# Reshaping a nanobody interface against a DUF309 protein

The target is a DUF309 domain-containing protein from Rhodobacterales, and the binder is a 126-residue nanobody.

Target sequence: MQLTYPAYPYVPGRTPRHPEGQFDAIRATARQGASPAELAATPAWAAGLAYLEDGFYWEAHEVLEPIWLALPRGSREREMVQALIQLANACLKREMGRPRAVLRLCRIVAGHLDHLGQGPVMGQPLEDLRDAIHALENQIRRDSPDRH

Starting nanobody: QVQLQESGGGLVAAGGSLRLSCAASGNISIITAMGWYRQAPGKERELVASINVFDKTYYADSVKGRFTISRDNAKNTVYLAMASLKPEDTAVYYCAASTRIPLTGGRLNINAADYWGQGTQVTVSS

Computed backbone of the complex, before any changes:
Amino acid sequence: MQLTYPAYPYVPGRTPRHPEGQFDAIRATARQGASPAELAATPAWAAGLAYLEDGFYWEAHEVLEPIWLALPRGSREREMVQALIQLANACLKREMGRPRAVLRLCRIVAGHLDHLGQGPVMGQPLEDLRDAIHALENQIRRDSPDRH
Amino acid sequence: QVQLQESGGGLVAAGGSLRLSCAASGNISIITAMGWYRQAPGKERELVASINVFDKTYYADSVKGRFTISRDNAKNTVYLAMASLKPEDTAVYYCAASTRIPLTGGRLNINAADYWGQGTQVTVSS
């Protein structure tokens, strides 16, 4: 599957905004009423995971949001996608130089993962998400000169 | 900045073994994964093996069972033990390191490879 990437990852305060509507076509693939399995087969889902992996954190949020919205309230799938979005937000705050926000968002993600328990959910192993927030927290502690 | 220095390449007969080393220096505390790519003449660079800071690993299908990746945290060094070498393994081998969060287990995707070594030649003669 060929994924389309924007020319650069958007980082508020550091890059220009993307043109309005740039992600509308990808977002529209997350149809309301689709099952979790159908949503996991969409370009929006594939793009969301690839964007997150490749450092396009704001964009991952944008394309995962309609997936999240389409999933049933209270479902494990919706909570897992919320955790992915908040992980993307934490990574974006790291890029913006906001370490306290990073750590706060990591705690929110950890709370979701604790509630979800065992994975996988929509093909996403939850232990990989736990590893991700631990790695992010470690990076913040090592890069922060103010410790005492 | 992170610097990567490969060593251990060379000429070896088919069926032989080599061990590549990659030592990381500089701001190494932010590294979350390291691995080996290779590029044969006229081909694209391909991921061979990688390992993340949680010791999860990835191997390309073409090297599974023959290559082993490991790391030594005390020395900030990653090793690629290559056994049962074939002429098809002939390539320049590049060490790569990522500072991205590990979302795909031990797999180090090329777009996440933030730092690269200069490469070491491995030549496997028939």
């Amino acid at each position: 599957m060929q994924l389309t990437y924007p020319a650069y990852p958007y980082v508020p305060g550091r890059t220009p905004r993307h043109p309005e509507g740039q992600f509308d076509a990808i977002r529209a693939t997350a149809r309301q009423g689709a099952s979790p399995a159908e949503l996991a087969a969409t370009p929006a889902w594939a793009a969301g995971l690839a964007y997150l992996e490749d450092g396009f954190y704001w964009e991952a949020h944008e394309v995962l949001e309609p997936i999240w919205l389409a999933l049933p309230r209270g479902s494990r799938e919706r909570e897992m996608v919320q955790a992915l979005i908040q992980l993307a937000n934490a990574c974006l705050k790291r890029e913006m130089g906001r370490p306290r926000a990073v750590l706060r968002l990591c705690r929110i993600v950890a709370g979701h993962l604790d509630h979800l328990g065992q994975g996988p959910v929509m093909g996403q192993p939850l232990e990989d998400l736990r590893d991700a927030i631990h790695a992010l927290e470690n990076q913040i502690r090592r890069d922060s000169p103010d410790r005492h | 900045q992170v610097q990567l220095q490969e060593s251990g390449g060379g000429l070896v007969a088919a069926g032989g073994s080599l061990r590549l080393s990659c030592a990381a220096s500089g701001n190494i505390s932010i590294i979350t994964a390291m691995g080996w790519y290779r590029q044969a003449p006229g081909k694209e660079r391909e991921l061979v093996a990688s390992i993340n800071v949680f010791d999860k690993t990835y191997y390309a299908d073409s090297v599974k069972g023959r290559f082993t990746i490991s790391r030594d945290n005390a020395k900030n060094t990653v090793y690629l033990a290559m056994a049962s070498l074939k002429p098809e393994d002939t390539a320049v081998y590049y060490c790569a390191a990522s500072t991205r969060i590990p979302l795909t287990g031990g797999r180090l995707n090329i777009n996440a490879a933030d730092y690269w070594g200069q490469g070491t030649q491995v030549t496997v003669s028939s």

The site is mostly helical. The target's L52, L87, C91, L129, A132, A135 and L136 offer nonpolar surface, alongside two acidic groups: E53 and D54, and E127, D128 and D131. Its Q139 and R142 lie further along.

Numbering runs sequentially along each chain, not by an antibody scheme. Each mutant is made from, and compared with, the best design so far, called the template. All structures and binding effects are computed rather than measured, and may be mistaken.

## 1. N111L

The predicted verdict on N111L is greatly reduced binding. In the template, N111 of the CDR3 loop rests against the target's D54. Leucine is similar in size but cannot hydrogen-bond through its side chain, which may make it a poor neighbor for a carboxylate. The mutant has no reliable modelled pose, so the template keeps asparagine.

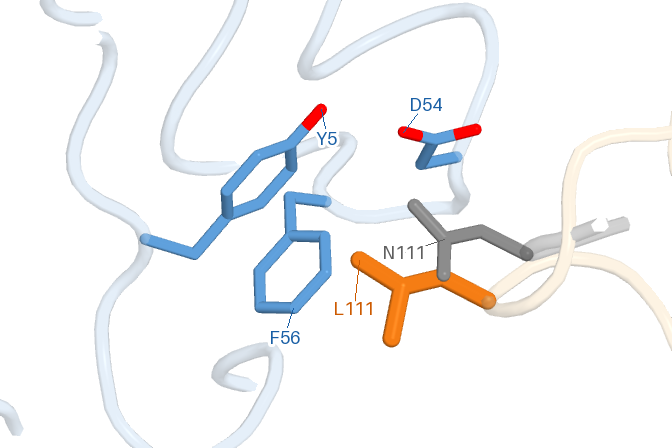
N111L, with the old side chain in gray, the new one in orange, and target residues Y5, D54 and F56 in blue. Each close-up shows one of several predicted models, with close polar atoms joined by dashes; the description keeps to bonds found in a majority of the models.

## 2. R100N

Should R100N be made, recognition of the target is expected to deteriorate sharply. R100 in CDR3 hydrogen-bonds to the backbone of the target's D54. Asparagine gives up both reach and positive charge beside an acidic patch, and either could matter. The mutant cannot be placed on the target with confidence.

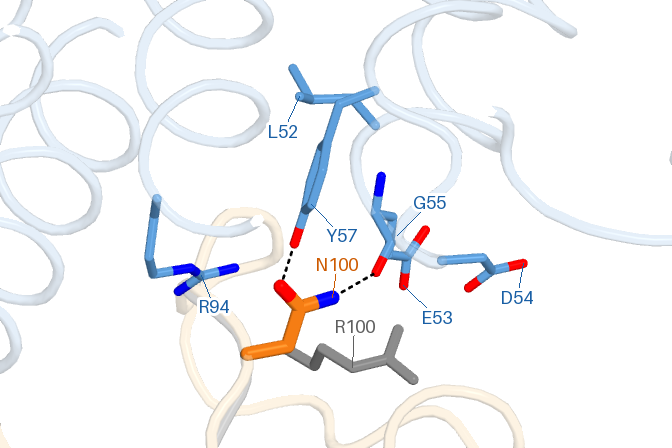
R100N near the target's E53, D54, G55 and Y57.

## 3. I101P/P102A/N109D

The I101P/P102A/N109D mutant is predicted to bind far less avidly than the template. In CDR3, I101 lies against the target's L87, C91, A132 and L136, P102 against its D131, A132 and A135, and N109 hydrogen-bonds to its E53. Moving the proline could reshape the loop, while aspartate could repel E53. No dependable pose emerges, and the effects cannot be separated.

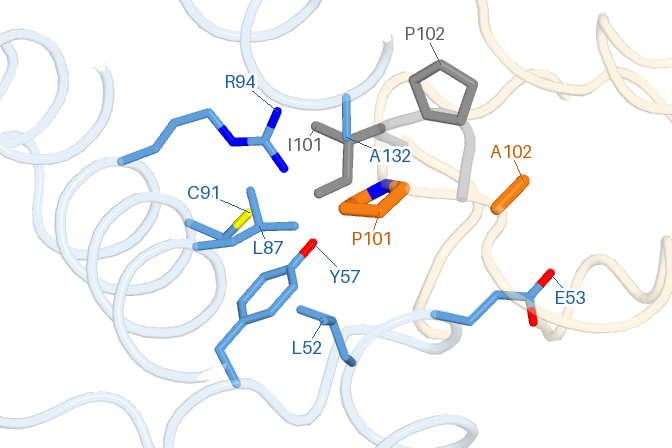
I101P and P102A among the target's L52, L87, C91 and A132.

## 4. S29D/F54A/I101F

Flag on S29D/F54A/I101F: a large predicted affinity loss. S29 in CDR1 touches the target's R142, and F54 in CDR2 covers its D131, H134 and A135. Alanine removes that covering ring, while phenylalanine at binder position 101 may crowd the nonpolar patch. With no trustworthy pose, the cause remains open.

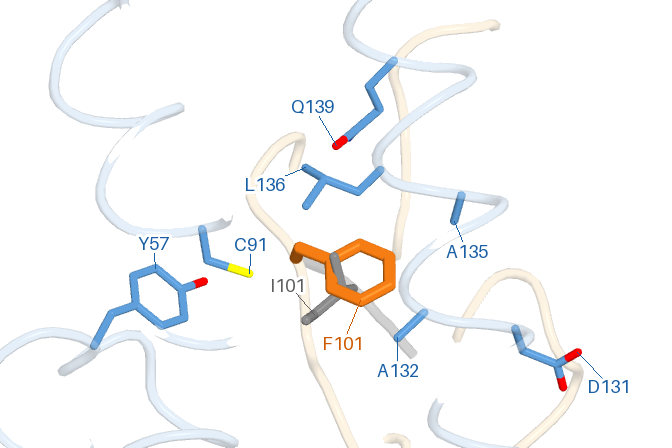
I101F beside the target's C91, A132, A135 and L136.

## 5. N109R

Note on N109R: predicted binding goes up substantially. Where asparagine hydrogen-bonds to the target's E53, arginine forms salt bridges with both E53 and D54. A long, positive side chain suits these adjacent acids, which probably explains the gain. Elsewhere, the binder's S29 adds a backbone hydrogen bond to the target's R142, and the target's A132 now touches the binder's L103 instead of P102. This mutant becomes the template.

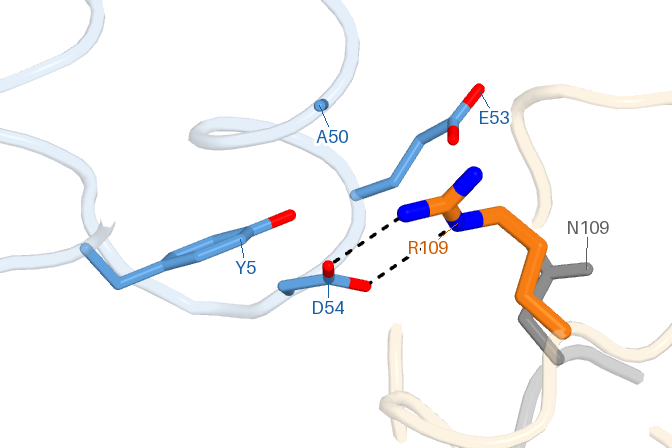
N109R with the target's Y5, A50, E53 and D54.

## 6. R100K

R100K: a better binder, by prediction. Arginine's hydrogen bond to the backbone of the target's D54 gives way to lysine lying along D54 and G55. Unlike asparagine, lysine stays long and positive, though the contacts do not clearly show why it beats arginine. The binder's L103 also shifts from the target's A132 to L129. K100 joins R109 in the template.

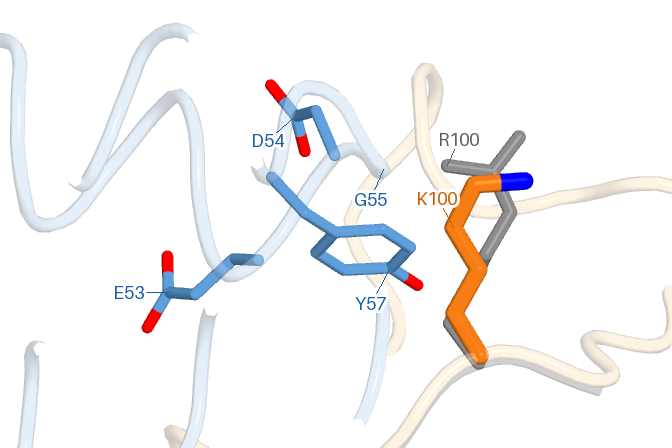
R100K alongside the target's E53, D54, G55 and Y57.

## 7. L103W

The computed verdict on L103W is much weaker binding. L103 in CDR3 nestles against the target's L52, E53 and L129. Tryptophan keeps those neighbors and also reaches L49, L84 and A132, but the binder's K56 loses a salt bridge to the target's E127. The bulky ring may shift how the nanobody sits, so touching more residues need not mean fitting better.

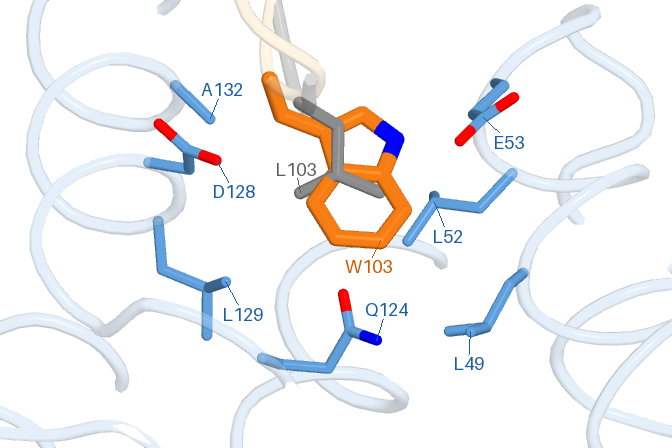
L103W among the target's L49, L52, E53, L129 and A132.

## 8. S29Q/L103V/G105Y

With S29Q/L103V/G105Y, recognition of the target is predicted to deteriorate markedly. The binder's Q29 still meets the target's R142. Valine keeps the target's L52 but trades L129 for L87, and tyrosine leans on its E53, whereas the CDR3 glycine only grazes its D128. In CDR2, K56 loses salt bridges to the target's E127 and D131, suggesting a disturbance beyond the substituted sites.

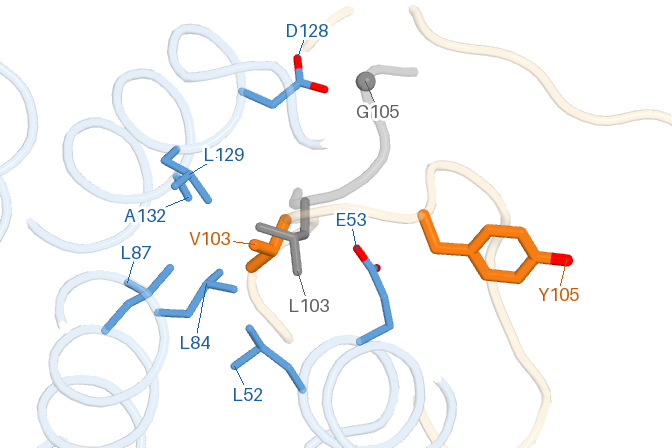
L103V and G105Y near the target's L52, E53, L87, D128 and L129.

## 9. F54N/T104S/G105A

The F54N/T104S/G105A mutant is expected to bind less avidly than the template. Without its ring, binder position 54 keeps the target's D131 but lets go of H134 and A135. In CDR3, S104 hydrogen-bonds to the target's E53, which threonine simply rests against, and A105 finds no lasting partner. The lost packing may outweigh the new bonds, although no substitution is isolated here.

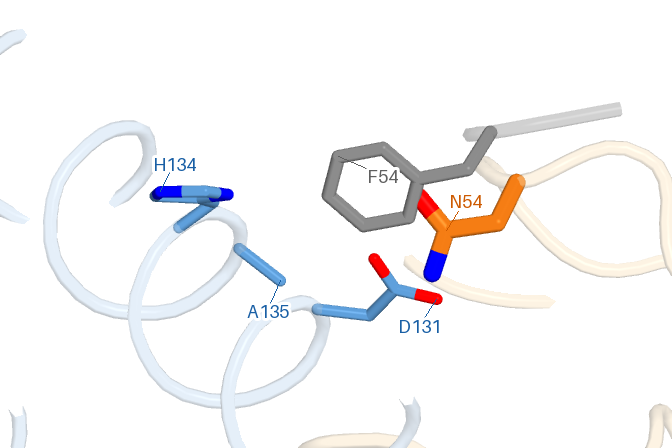
F54N facing the target's D131, H134 and A135.

## 10. K56H/N111Q/A112S

Flag on K56H/N111Q/A112S: a steep drop in computed affinity. K56 in CDR2 pairs with the target's E127, D128 and D131, while the shorter, mostly neutral histidine holds on to nothing. In CDR3, Q111 stays against the target's D54 but lacks the hydrogen bond N111 makes in this template, and S112 gains one to the same acid. The binder's R109 also loses its bridge to the target's E53, making lost charge pairing a plausible cause.

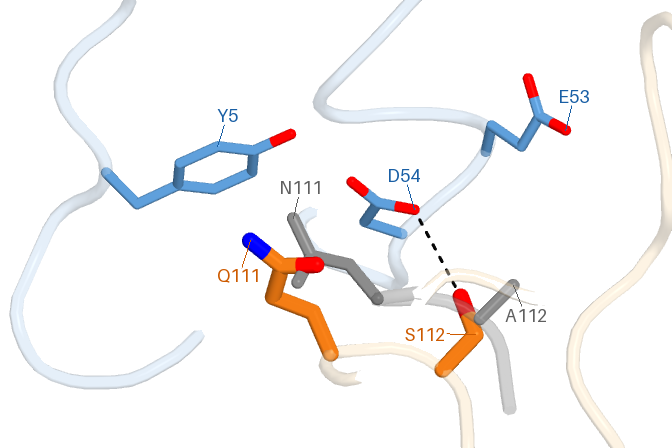
N111Q and A112S beside the target's Y5, E53 and D54.

## 11. I101V/P102H/L103R

Note on I101V/P102H/L103R: modelled binding falls a long way. Valine exchanges the target's L87 for L136, and histidine meets its E53 instead of A135. Arginine hydrogen-bonds to the target's Q124 and the backbone of L49, but brings a charge among leucines. The new polar contacts apparently fail to make up for disturbing this nonpolar stretch of CDR3, and the binder's R109 again loses its bridge to the target's E53.

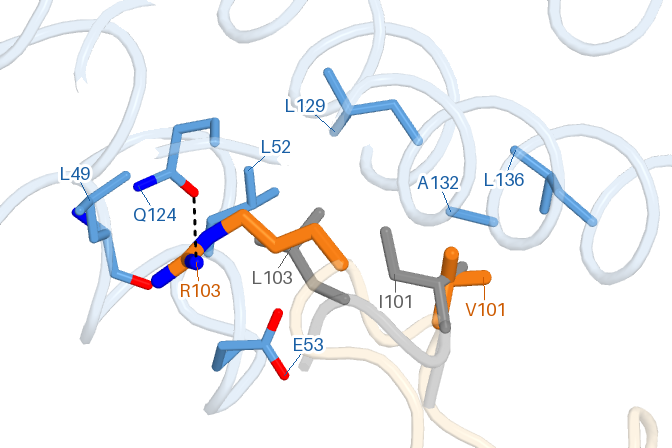
L103R and I101V with the target's L49, Q124, L129, A132 and L136.

## 12. R109G

R109G: a worse binder, as modelled. Arginine's salt bridges to the target's E53 and D54 disappear, and glycine only brushes D54. This single substitution supports the idea that charge pairing is what makes arginine useful here, though glycine may also loosen the loop. R109 stays.

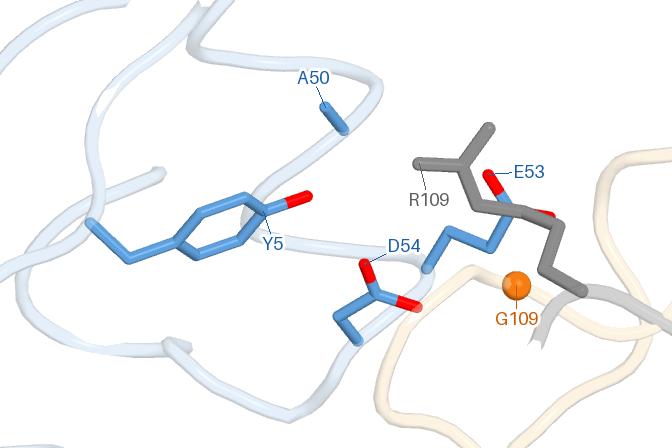
R109G near the target's Y5, A50, E53 and D54.

## 13. F54Y/T99N/T104S

The predicted verdict on F54Y/T99N/T104S is improved binding. Tyrosine keeps a ring against the target's D131 and A135, gives up H134, and adds a hydrogen bond to the backbone of A135. In CDR3, N99 preserves threonine's backbone hydrogen bond to the target's Q139, S104 hydrogen-bonds to its E53, and P102 regains contact with its D131 and A132.

T104S also appears in the weaker mutant 9, so it does not guarantee a gain. None of the three can take sole credit, and all enter the template.

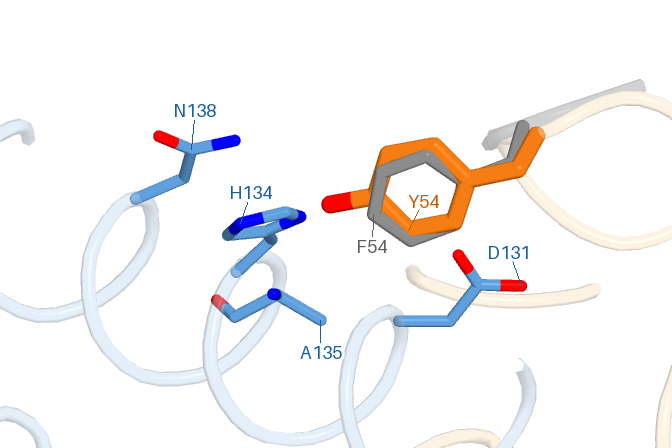
F54Y against the target's D131, H134, A135 and N138.

## 14. Y54G

Should Y54G be made, recognition of the target is expected to deteriorate. Tyrosine's packing and hydrogen bond both vanish, with glycine making no stable contact, and the binder's P102 slips off the target's D131. Together with the alanine and asparagine mutants, this suggests that the target helix is best covered by an aromatic ring.

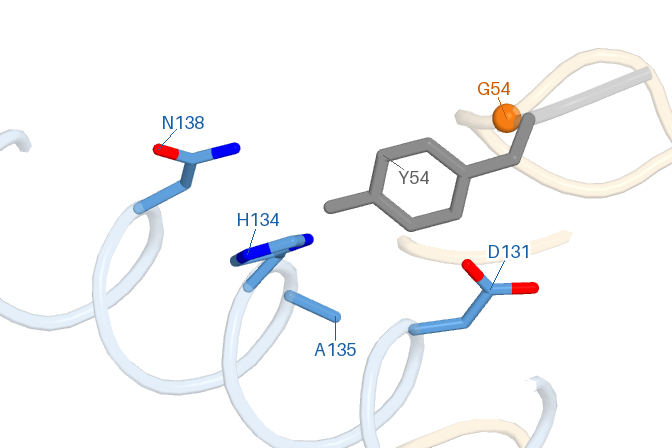
Y54G opposite the target's D131, H134, A135 and N138.

## 15. S29F

The S29F mutant is predicted to bind about as well as the template. Serine and phenylalanine both rest against the target's R142, and the other contacts hold. Tolerance of such a size change suggests that this CDR1 position lies at the roomy rim of the interface. The template keeps serine.

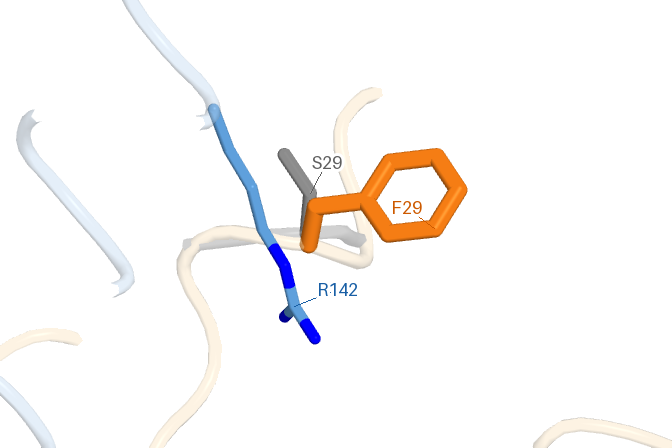
S29F next to the target's R142.

## 16. I30S

Flag on I30S: essentially no change in predicted affinity. This CDR1 residue hydrogen-bonds to the target's Q139 through its backbone, and serine does the same, so the side chain probably matters little. The binder's S29 gains a backbone hydrogen bond to the target's R142 without evident benefit, and I30 stays.

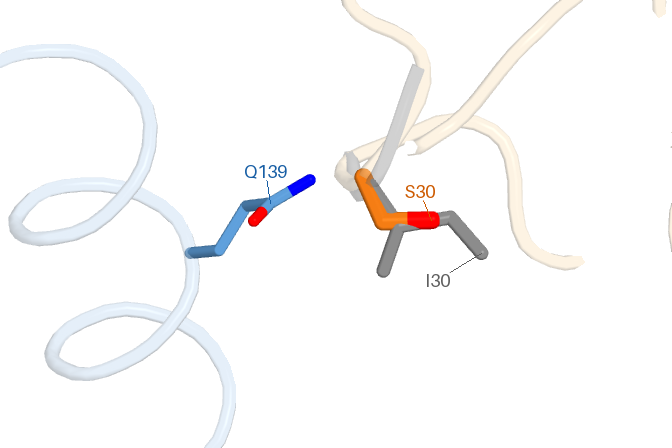
I30S next to the target's Q139.

## 17. L103F

Note on L103F: computed binding goes down sharply. Phenylalanine retains the target's L52, E53 and A132 but swaps L129 for L87. The binder's I101, in turn, leaves the target's L52 and L87 for A135 and L136, as though pushed aside. As with tryptophan, a hydrophobic side chain of another shape seems unable to stand in for leucine.

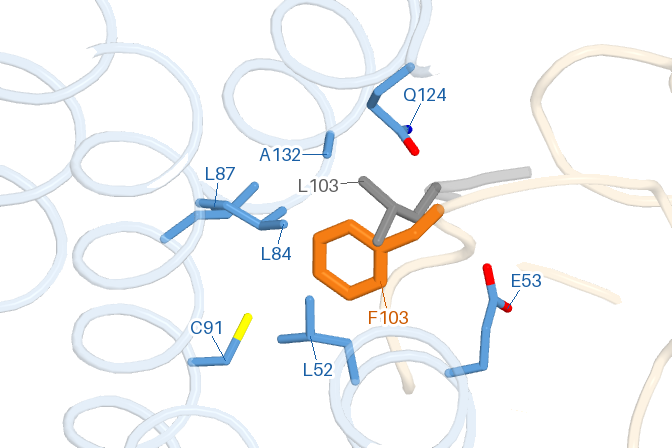
L103F among the target's L52, E53, L87 and A132.

## 18. T32Y

T32Y: a weaker binder, by prediction. T32 in CDR1 only skims the target's A135 and Q139, while tyrosine presses on both and hydrogen-bonds to Q139. However, the binder's I30 and N99 lose their backbone bonds to Q139, and its Y54 switches its hydrogen bond from the target's A135 to D131. The new contacts appear to displace more useful ones, and the template keeps threonine.

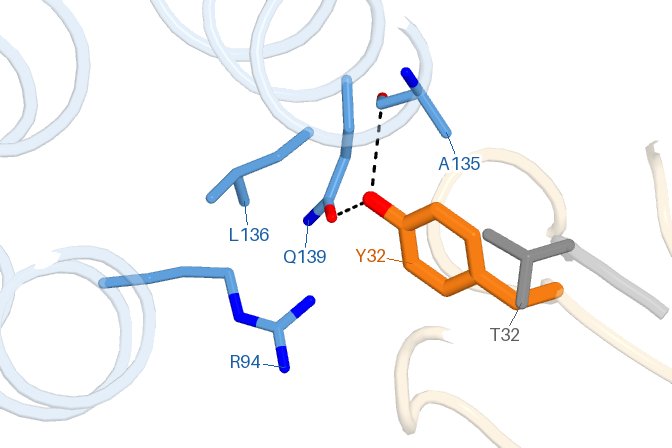
T32Y with the target's R94, A135, L136 and Q139.

## What this target wants

The best design is mutant 13, which carries F54Y/T99N/R100K/T104S/N109R. It is predicted to bind far better than the starting nanobody, with a confidently modelled interface.

Final nanobody: QVQLQESGGGLVAAGGSLRLSCAASGNISIITAMGWYRQAPGKERELVASINVYDKTYYADSVKGRFTISRDNAKNTVYLAMASLKPEDTAVYYCAASNKIPLSGGRLRINAADYWGQGTQVTVSS

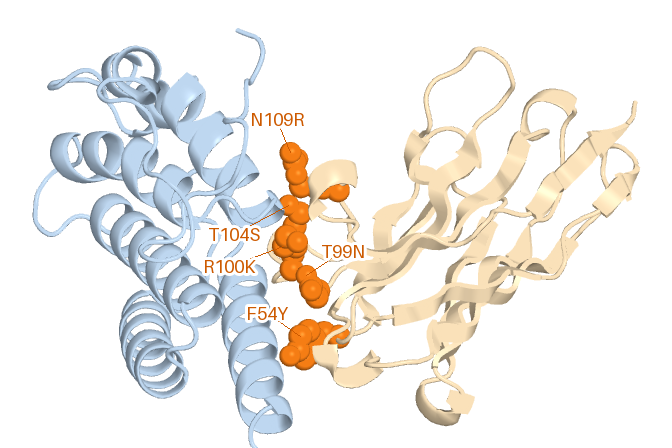
The final complex, with the target in pale blue, the binder in pale orange, and side chains that differ from the start as orange spheres.

The predictions favor a nonpolar CDR3 core of I101, P102 and L103, set against the target's L52, L87, C91, L129 and A132. Leucine at 103 has the clearest support, since 101 and 102 change only in combination with other positions.

Around that core, they favor long, positive side chains facing the acids: arginine at binder position 109 for the target's E53 and D54, lysine at 100 beside its D54, and probably lysine at 56 for its D128 and D131. Binder position 54 does best with an aromatic ring, and 111 with asparagine. The binder's Y54, N99 and S104 are supported as a set, while positions 29 and 30 tolerate the single substitutions tried.

The predictions argue against aromatic bulk at binder position 103, leucine at 111, stripping away the positive charges or the ring at 54, and adding a side chain that disrupts the backbone hydrogen bonds to the target's Q139.